Designing a small binder for a TubC docking domain protein

The target is a TubC N-terminal docking domain-containing protein from Sphaerotilaceae, and the sequence may cover only one domain of it.

Target sequence: MGAPELLHHLRGAGLVLTLTPAGGLHVAPRTALTDDHRAAIRTERDALVLALQAEAQDPPSRRSSNPLMTPEQGDECHAGGWDDAELSAFTAREARFIRMGRVADAEHLAERLTLRDRQRDDRRLCLECAALADNRRCLVALSGRLAGADRRIEPVQTILQRCPGFMRASGLA

The site combines an arginine-rich helix and its adjoining loop with a long loop offering hydrophobic side chains and exposed backbone. Our 73-residue minibinder meets it mainly with its first two helices.

Starting binder: MDLDYYIDILAELYLHYLKSGEKYYFNQFLSLFEDVFKKIKDDEELMKEFKELVKINIGEGALMFIEYFRRKQ

The two are predicted to dock like this:
């Protein structure tokens, strides 16, 4: 299956695919993604990026005002479209997660934080916390200051939570 | 309100609690569940959608938390 055909199939399944400023691929809504979708996107990622780039280079035409085409109103089909502030925050977060060694899930984590910002949710990842030690321990928990947690907890670094011991890491957006 | 966003977090918290027994994550789950419940309790369509998402993504047994918080109010 070629990339244009895969893109059509994914859109038919209700997925919106966009390019991130880091040159990556953003796919939404997350609830419409199946394991089969994830596998196909992983395999064809570069081709999907090129197909989306080619669509961005195709200028609007009189035919584009037809609702059956991919018109300028296709931007509304990308309901999760990113403004400049969101793009800047996403890029900085993805780069930071990559520097922390999370190459495989950095894009997903950064996307999740964009969704958090849109919900105005105050939850944080342990990856955003200064108390997360290099050995995956929580320094607050080790000191006995994290209620309800084992002192030796190895927290799940990627779950958004309202942690009473959260300490903002330096340079975090 | 994006119920999918909150359901993803609820499911992760609950699944980790079930695997680890760590009550810290159960407490985080209950806190978020209550937050969502309070925001949607008066909206019949959102409550119907939330119940469906709980059943699909967390488990039918987790519907008891809706009743728990309904009685608590």
């Amino acid at each position: 299956m070629g990339a244009p055909e895969l893109l059509h199939h994914l859109r038919g399944a209700g997925l919106v695919l966009t390019l991130t400023p880091a040159g990556g691929l953003h796919v939404a809504p997350r609830t419409a993604l199946t394991d089969d979708h994830r596998a196909a996107i992983r395999t064809e990622r570069d081709a999907l990026v090129l197909a989306l780039q080619a669509e961005a280079q195709d200028p609007p035409s009189r035919r584009s005002s037809n609702p059956l085409m991919t018109p300028e109103q296709g931007d509304e089909c990308h309901a999760g479209g990113w403004d400049d502030a969101e793009l800047s925050a996403f890029t900085a977060r993805e780069a930071r997660f990559i520097r922390m060694g999370r190459v495989a899930d950095a894009e997903h984590l950064a996307e999740r934080l964009t969704l958090r910002d849109r919900q105005r949710d105050d939850r944080r990842l342990c990856l955003e916390c200064a108390a997360l030690a290099d050995n995956r321990r929580c320094l607050v928990a080790l000191s006995g200051r994290l209620a309800g947690a084992d002192r030796r907890i190895e927290p799940v670094q990627t779950i958004l939570q309202r942690c009473p011991g959260f300490m903002r890491a330096s340079g975090l957006a | 309100m994006d119920l999918d966003y909150y359901i993803d977090i609820l499911a992760e918290l609950y699944l980790h609690y079930l695997k680890s027994g760590e009550k810290y994550y159960f407490n985080q789950f209950l806190s978020l569940f209550e937050d969502v419940f309070k925001k949607i309790k008066d909206d019949e369509e959102l409550m119907k959608e939330f119940k469906e998402l709980v059943k699909i993504n967390i488990g039918e047994g987790a519907l008891m938390f809706i009743e728990y918080f309904r009685r608590k109010q």

All structures and binding effects here are computed, and none is measured. Each round edits the best design so far, called the reference.

Round 1 makes Lys23→Ser and Tyr24→Asn in the binder's second helix. Lys23 grazes target Gly148, while Tyr24 rests on target Leu146, Gly148 and Ala149 and hydrogen-bonds to Gln161. The predicted effect is a large drop in binding. Both new residues hydrogen-bond to the Gly148 backbone, but the ring's other contacts vanish, which probably outweighs that gain.

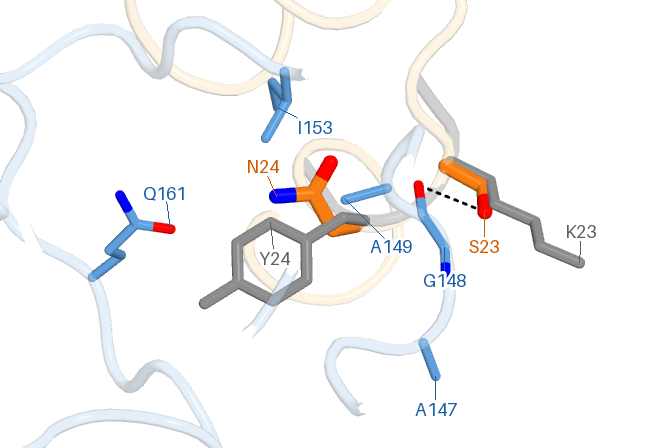
Tyr24→Asn and Lys23→Ser near target Gly148, Ala149 and Gln161, with old side chains gray, new ones orange and target residues blue. The close-ups each come from a single predicted structure, whose polar contacts are dashed; the text follows the consensus of the predictions, so the two can differ.

Round 2 makes Leu13→Asn and Leu15→Tyr in the first helix. Leu13 lies against target Ile159, and Leu15 has no lasting contact. Predicted engagement stays about the same, so the reference stands. Asn13 only brushes target residues 159 to 161, while Tyr15 reaches target Arg45. Either both edits matter little or they cancel.

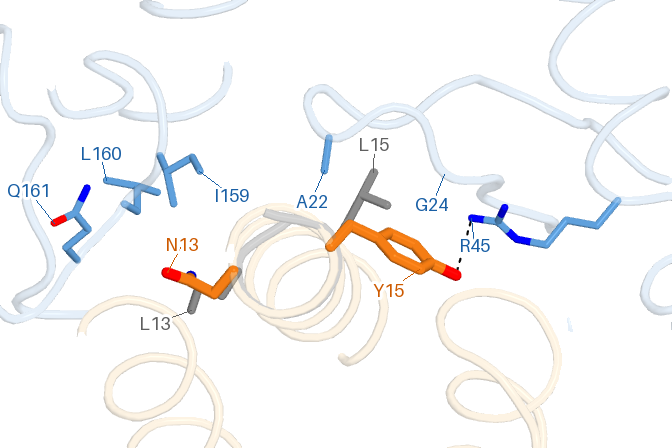
Leu15→Tyr and Leu13→Asn with target Arg45, Ile159, Leu160 and Gln161.

Round 3 makes Glu22→Lys and Tyr25→Asn. Both old residues touch target Ile153, and Tyr25 hydrogen-bonds to the backbone of target Val156. The modelled binder becomes far less sticky. Neither replacement holds a contact, and binder Tyr24 loses target Leu146 and Ala149, suggesting that these neighbours help seat its ring.

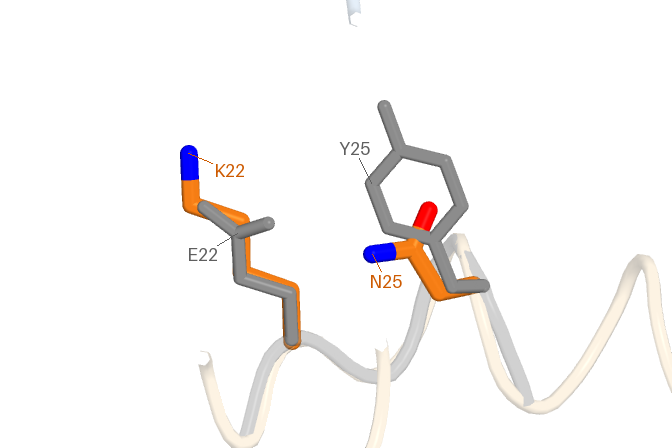
Tyr25→Asn and Glu22→Lys on the binder.

Round 4 makes Tyr5→Arg and Tyr25→Gln. Besides Tyr25's hold on the long loop, this involves Tyr5, which nestles among target Leu115, Arg116, Gln119 and Leu160 and hydrogen-bonds to Asp121. There is reason to expect much weaker binding. No reliable bound arrangement emerges. Removing a ring from each helix, while adding positive charge near target arginines, is a plausible cause.

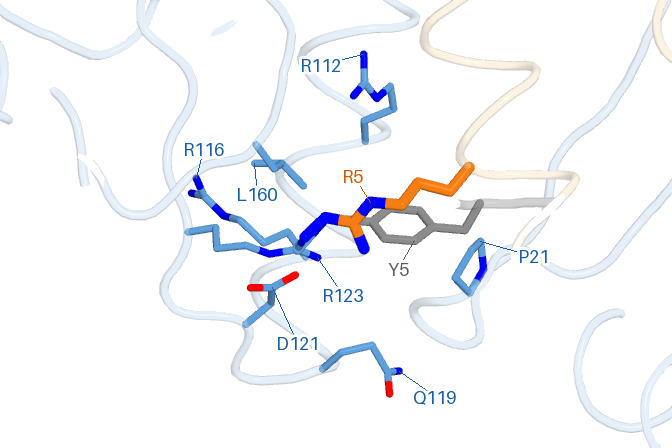
Tyr5→Arg with target Arg112, Arg116, Gln119, Asp121 and Leu160.

Round 5 makes Tyr5→Phe and Leu32→Phe. Tyr5's hydroxyl is the likely partner of target Asp121, and Leu32 leans on target Arg123. Swapped into the reference, the pair is predicted to impair binding severely. The binder's placement becomes uncertain, perhaps from the missing hydroxyl, perhaps from extra bulk at position 32.

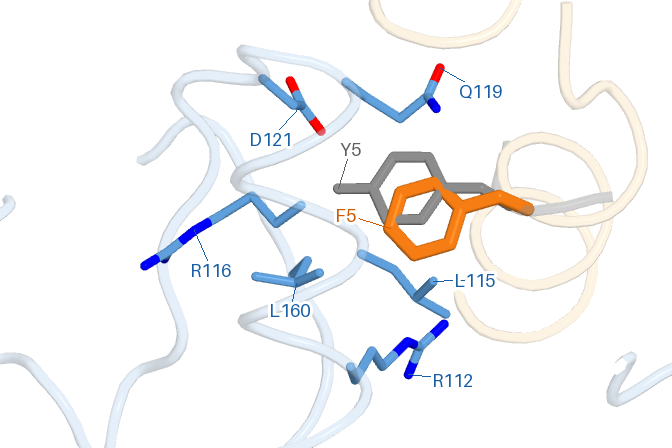
Tyr5→Phe with target Leu115, Arg116, Gln119, Asp121 and Leu160.

Round 6 makes Tyr24→Gln and Leu32→Lys, replacing the ring over target Leu146 and the leucine against target Arg123. The expected effect on affinity is strongly detrimental. Without a trustworthy complex we can only infer why: glutamine covers less surface than a ring, and lysine may repel the arginine.

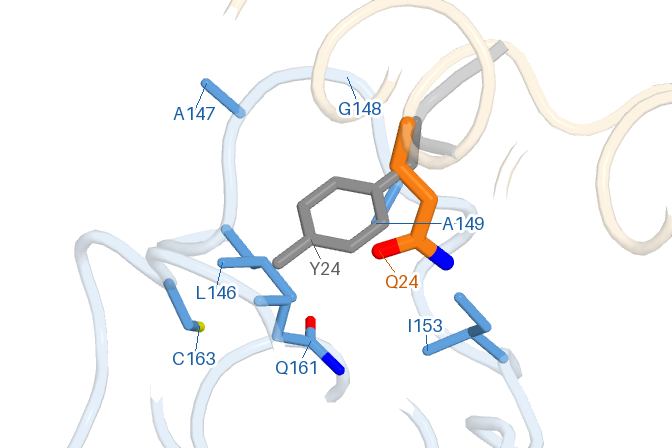
Tyr24→Gln with target Leu146, Gly148, Ala149 and Gln161.

Round 7 makes Tyr24→Phe and Tyr25→Met. These tyrosines hydrogen-bond to target Gln161 and the Val156 backbone, respectively. In the prediction, the variant sharply reduces binding. It finds no dependable position on the target. Both replacements are hydrophobic but lack a hydroxyl, so greasy contact alone may be insufficient here.

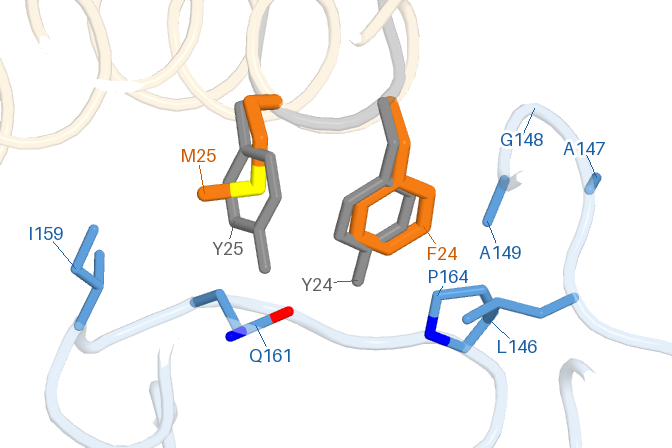
Tyr24→Phe and Tyr25→Met with target Leu146, Ile159, Gln161 and Pro164.

Round 8 makes Asp2→Tyr and Leu13→Gln. Asp2 has a backbone hydrogen bond with target Gln119, and Leu13 touches target Ile159. Predicted engagement intensifies, and this becomes the reference. The binder shifts, Tyr2 lies against Gln119, and Gln13 hydrogen-bonds to target Gln161 and the Leu160 backbone. Glutamine apparently reaches partners that the shorter asparagine only brushed, though Tyr2 may share the credit.

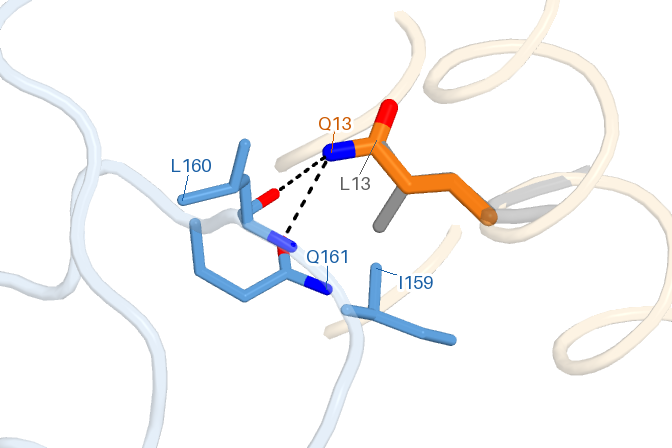
Leu13→Gln with target Ile159, Leu160 and Gln161.

Round 9 makes Leu15→Phe and Leu32→Lys. Leu15 has no regular partner, while Leu32 contacts target Arg123. The edits render the modelled binder much less sticky. No convincing complex forms. Lysine beside arginine is again suspect, although it is never tested alone.

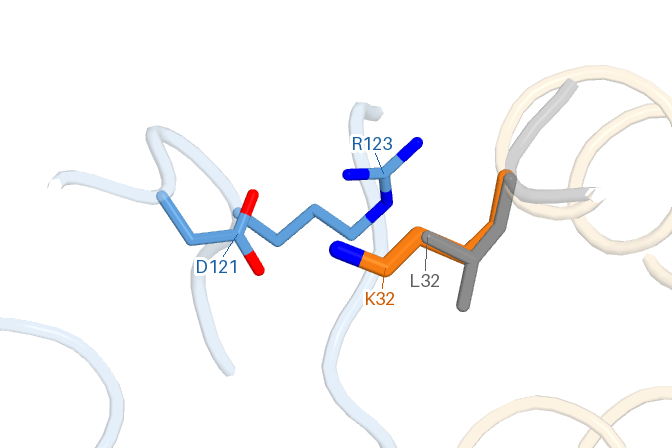
Leu32→Lys with target Asp121 and Arg123.

Round 10 makes Tyr24→Phe and Gln28→Glu. Tyr24 now spans target Leu146, Gly148, Ala149, Gln161 and Cys163, while Gln28 touches target Gln161 and hydrogen-bonds to the Arg162 backbone. We should expect far weaker binding. The binder moves, yet both replacements keep the same contacts, which therefore do not explain the loss.

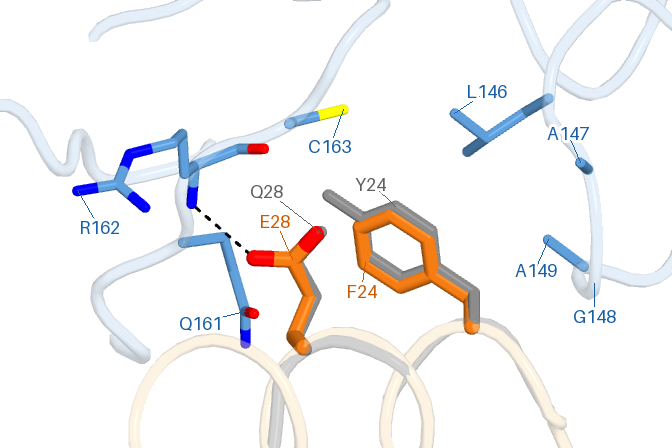
Tyr24→Phe and Gln28→Glu with target Leu146, Gly148, Gln161, Arg162 and Cys163.

Round 11 makes Tyr2→His and Tyr6→Asn. Both tyrosines sit against target Gln119, and Tyr6 also hydrogen-bonds to it. Introduced into the reference, these edits badly impair computed binding. The binder shifts, with His2 still touching Gln119 but Asn6 disengaged, so the lost ring at position 6 is the likelier cause.

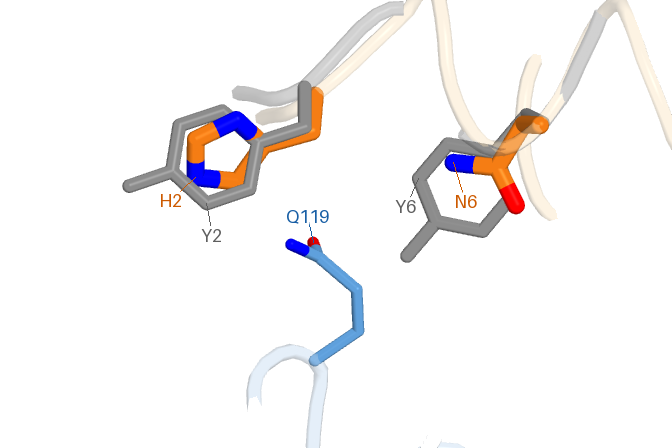
Tyr2→His and Tyr6→Asn with target Gln119.

Round 12 makes Glu22→Gln and Ser31→Asp. Glu22 touches target Ile153 and hydrogen-bonds to the Asp150 backbone, while Ser31 just skims target Arg123 and Arg162. The predicted effect on affinity is beneficial, and both edits enter the reference. In a shifted complex, Asp31 forms salt bridges with those arginines, and Gln22 keeps the old contacts while settling against Asp150. Better charge matching at either position could be responsible.

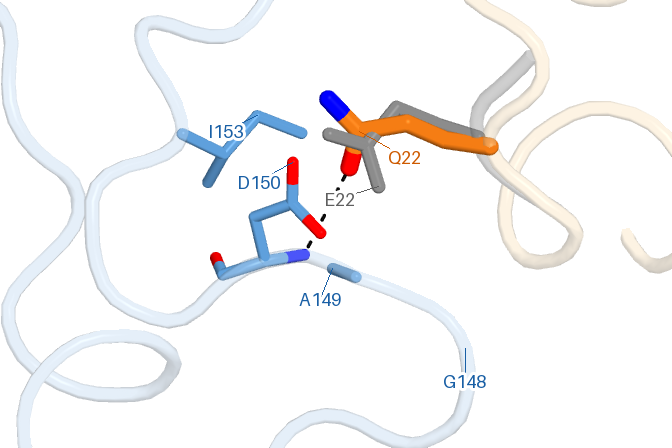
Glu22→Gln with target Gly148, Ala149, Asp150 and Ile153.

Round 13 makes Asp31→Glu and Asn57→Phe. Asp31 bridges target Arg123 and Arg162, while Asn57, in the third helix, makes no persistent contact. The variant is predicted to reduce binding. Glu31 keeps only Arg162, suggesting that the shorter acid fits better. Phe57 meets target Ile41, and binder Asp4 and Asp8 pair with target Arg42 and Arg38, respectively, without a net benefit.

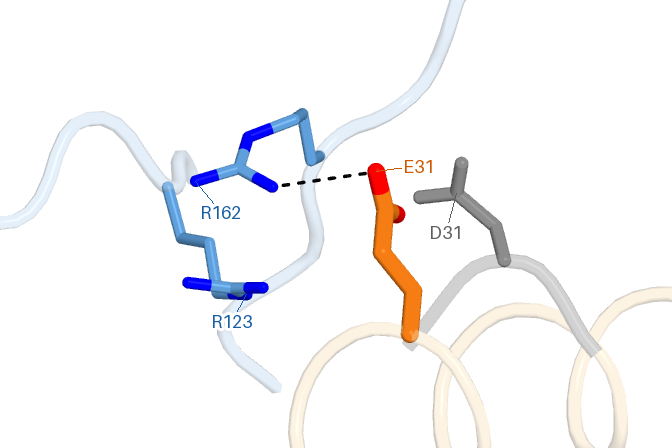
Asp31→Glu with target Arg123 and Arg162.

Round 14 makes Tyr24→Trp and Lys39→Arg. Tyr24 covers target Leu146, Gly148 and Ala149 and hydrogen-bonds to Gln161, while Lys39 has no stable partner. Modelled engagement strengthens, and the variant becomes the reference. Trp24 keeps the Gln161 bond and adds target Ile153 and Cys163. As the binder shifts, its Tyr25 gains target Val156 and Ile159, while its residues 22 and 23 give up contacts. Arg39 remains unengaged, so the broader ring, still able to donate a hydrogen bond, probably drives the gain.

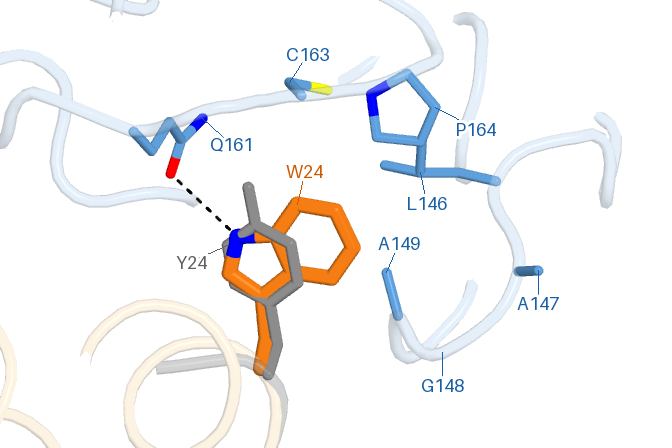
Tyr24→Trp with target Leu146, Gly148, Ala149, Gln161 and Cys163.

Round 15 makes Asp8→Gln and Trp24→Thr. Asp8 lightly touches target Arg112, while Trp24 spreads across the long loop. The binder is predicted to become far less sticky. Its position is no longer well defined, most likely because threonine cannot cover the same surface.

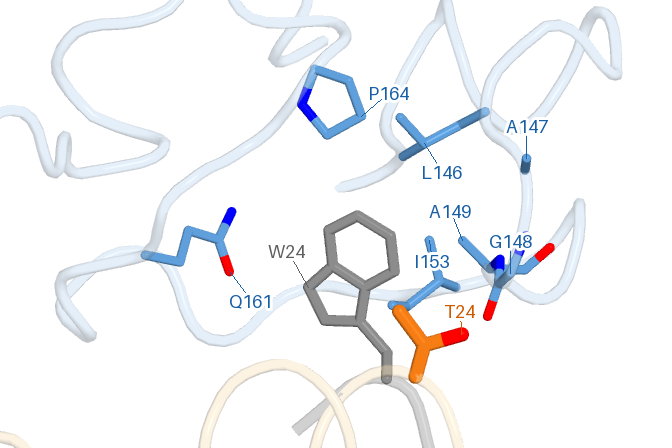
Trp24→Thr with target Leu146, Gly148, Ala149, Ile153 and Gln161.

The best design is therefore that of round 14, carrying Asp2→Tyr, Leu13→Gln, Glu22→Gln, Tyr24→Trp, Ser31→Asp and Lys39→Arg. Its interface is modelled with confidence, and its predicted binding is far better than the start's.

Final binder: MYLDYYIDILAEQYLHYLKSGQKWYFNQFLDLFEDVFKRIKDDEELMKEFKELVKINIGEGALMFIEYFRRKQ

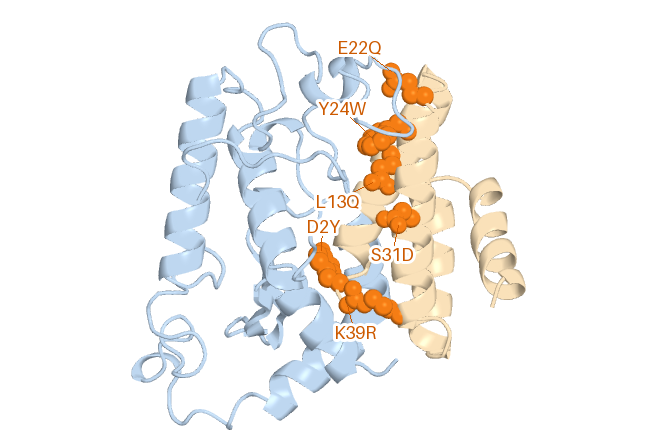
The final complex, with the target pale blue, the binder pale orange and side chains that differ from the start as orange spheres.

Edits always came in pairs, so individual preferences remain inferences. The predictions favor large rings that can also hydrogen-bond: tryptophan at binder position 24 over target Leu146 to Ala149, tyrosine at 25 by target Val156, and tyrosine at 5 by target Asp121. They favor tyrosines at 2 and 6 by target Gln119, and glutamines at 13 and 28 to meet the backbone of target Leu160 and Arg162.

The target's arginines appear to want acids, with binder Asp31 and Asp35 facing Arg123 and Arg162, and binder Glu12 facing Arg112. Binder Ile9, His16 and Leu32 complete the packing. The predictions argue against shrinking the rings at 5, 6, 24 or 25, using phenylalanine at 5 or 24, lengthening the acid at 31, or placing positive charge at 5 or 32.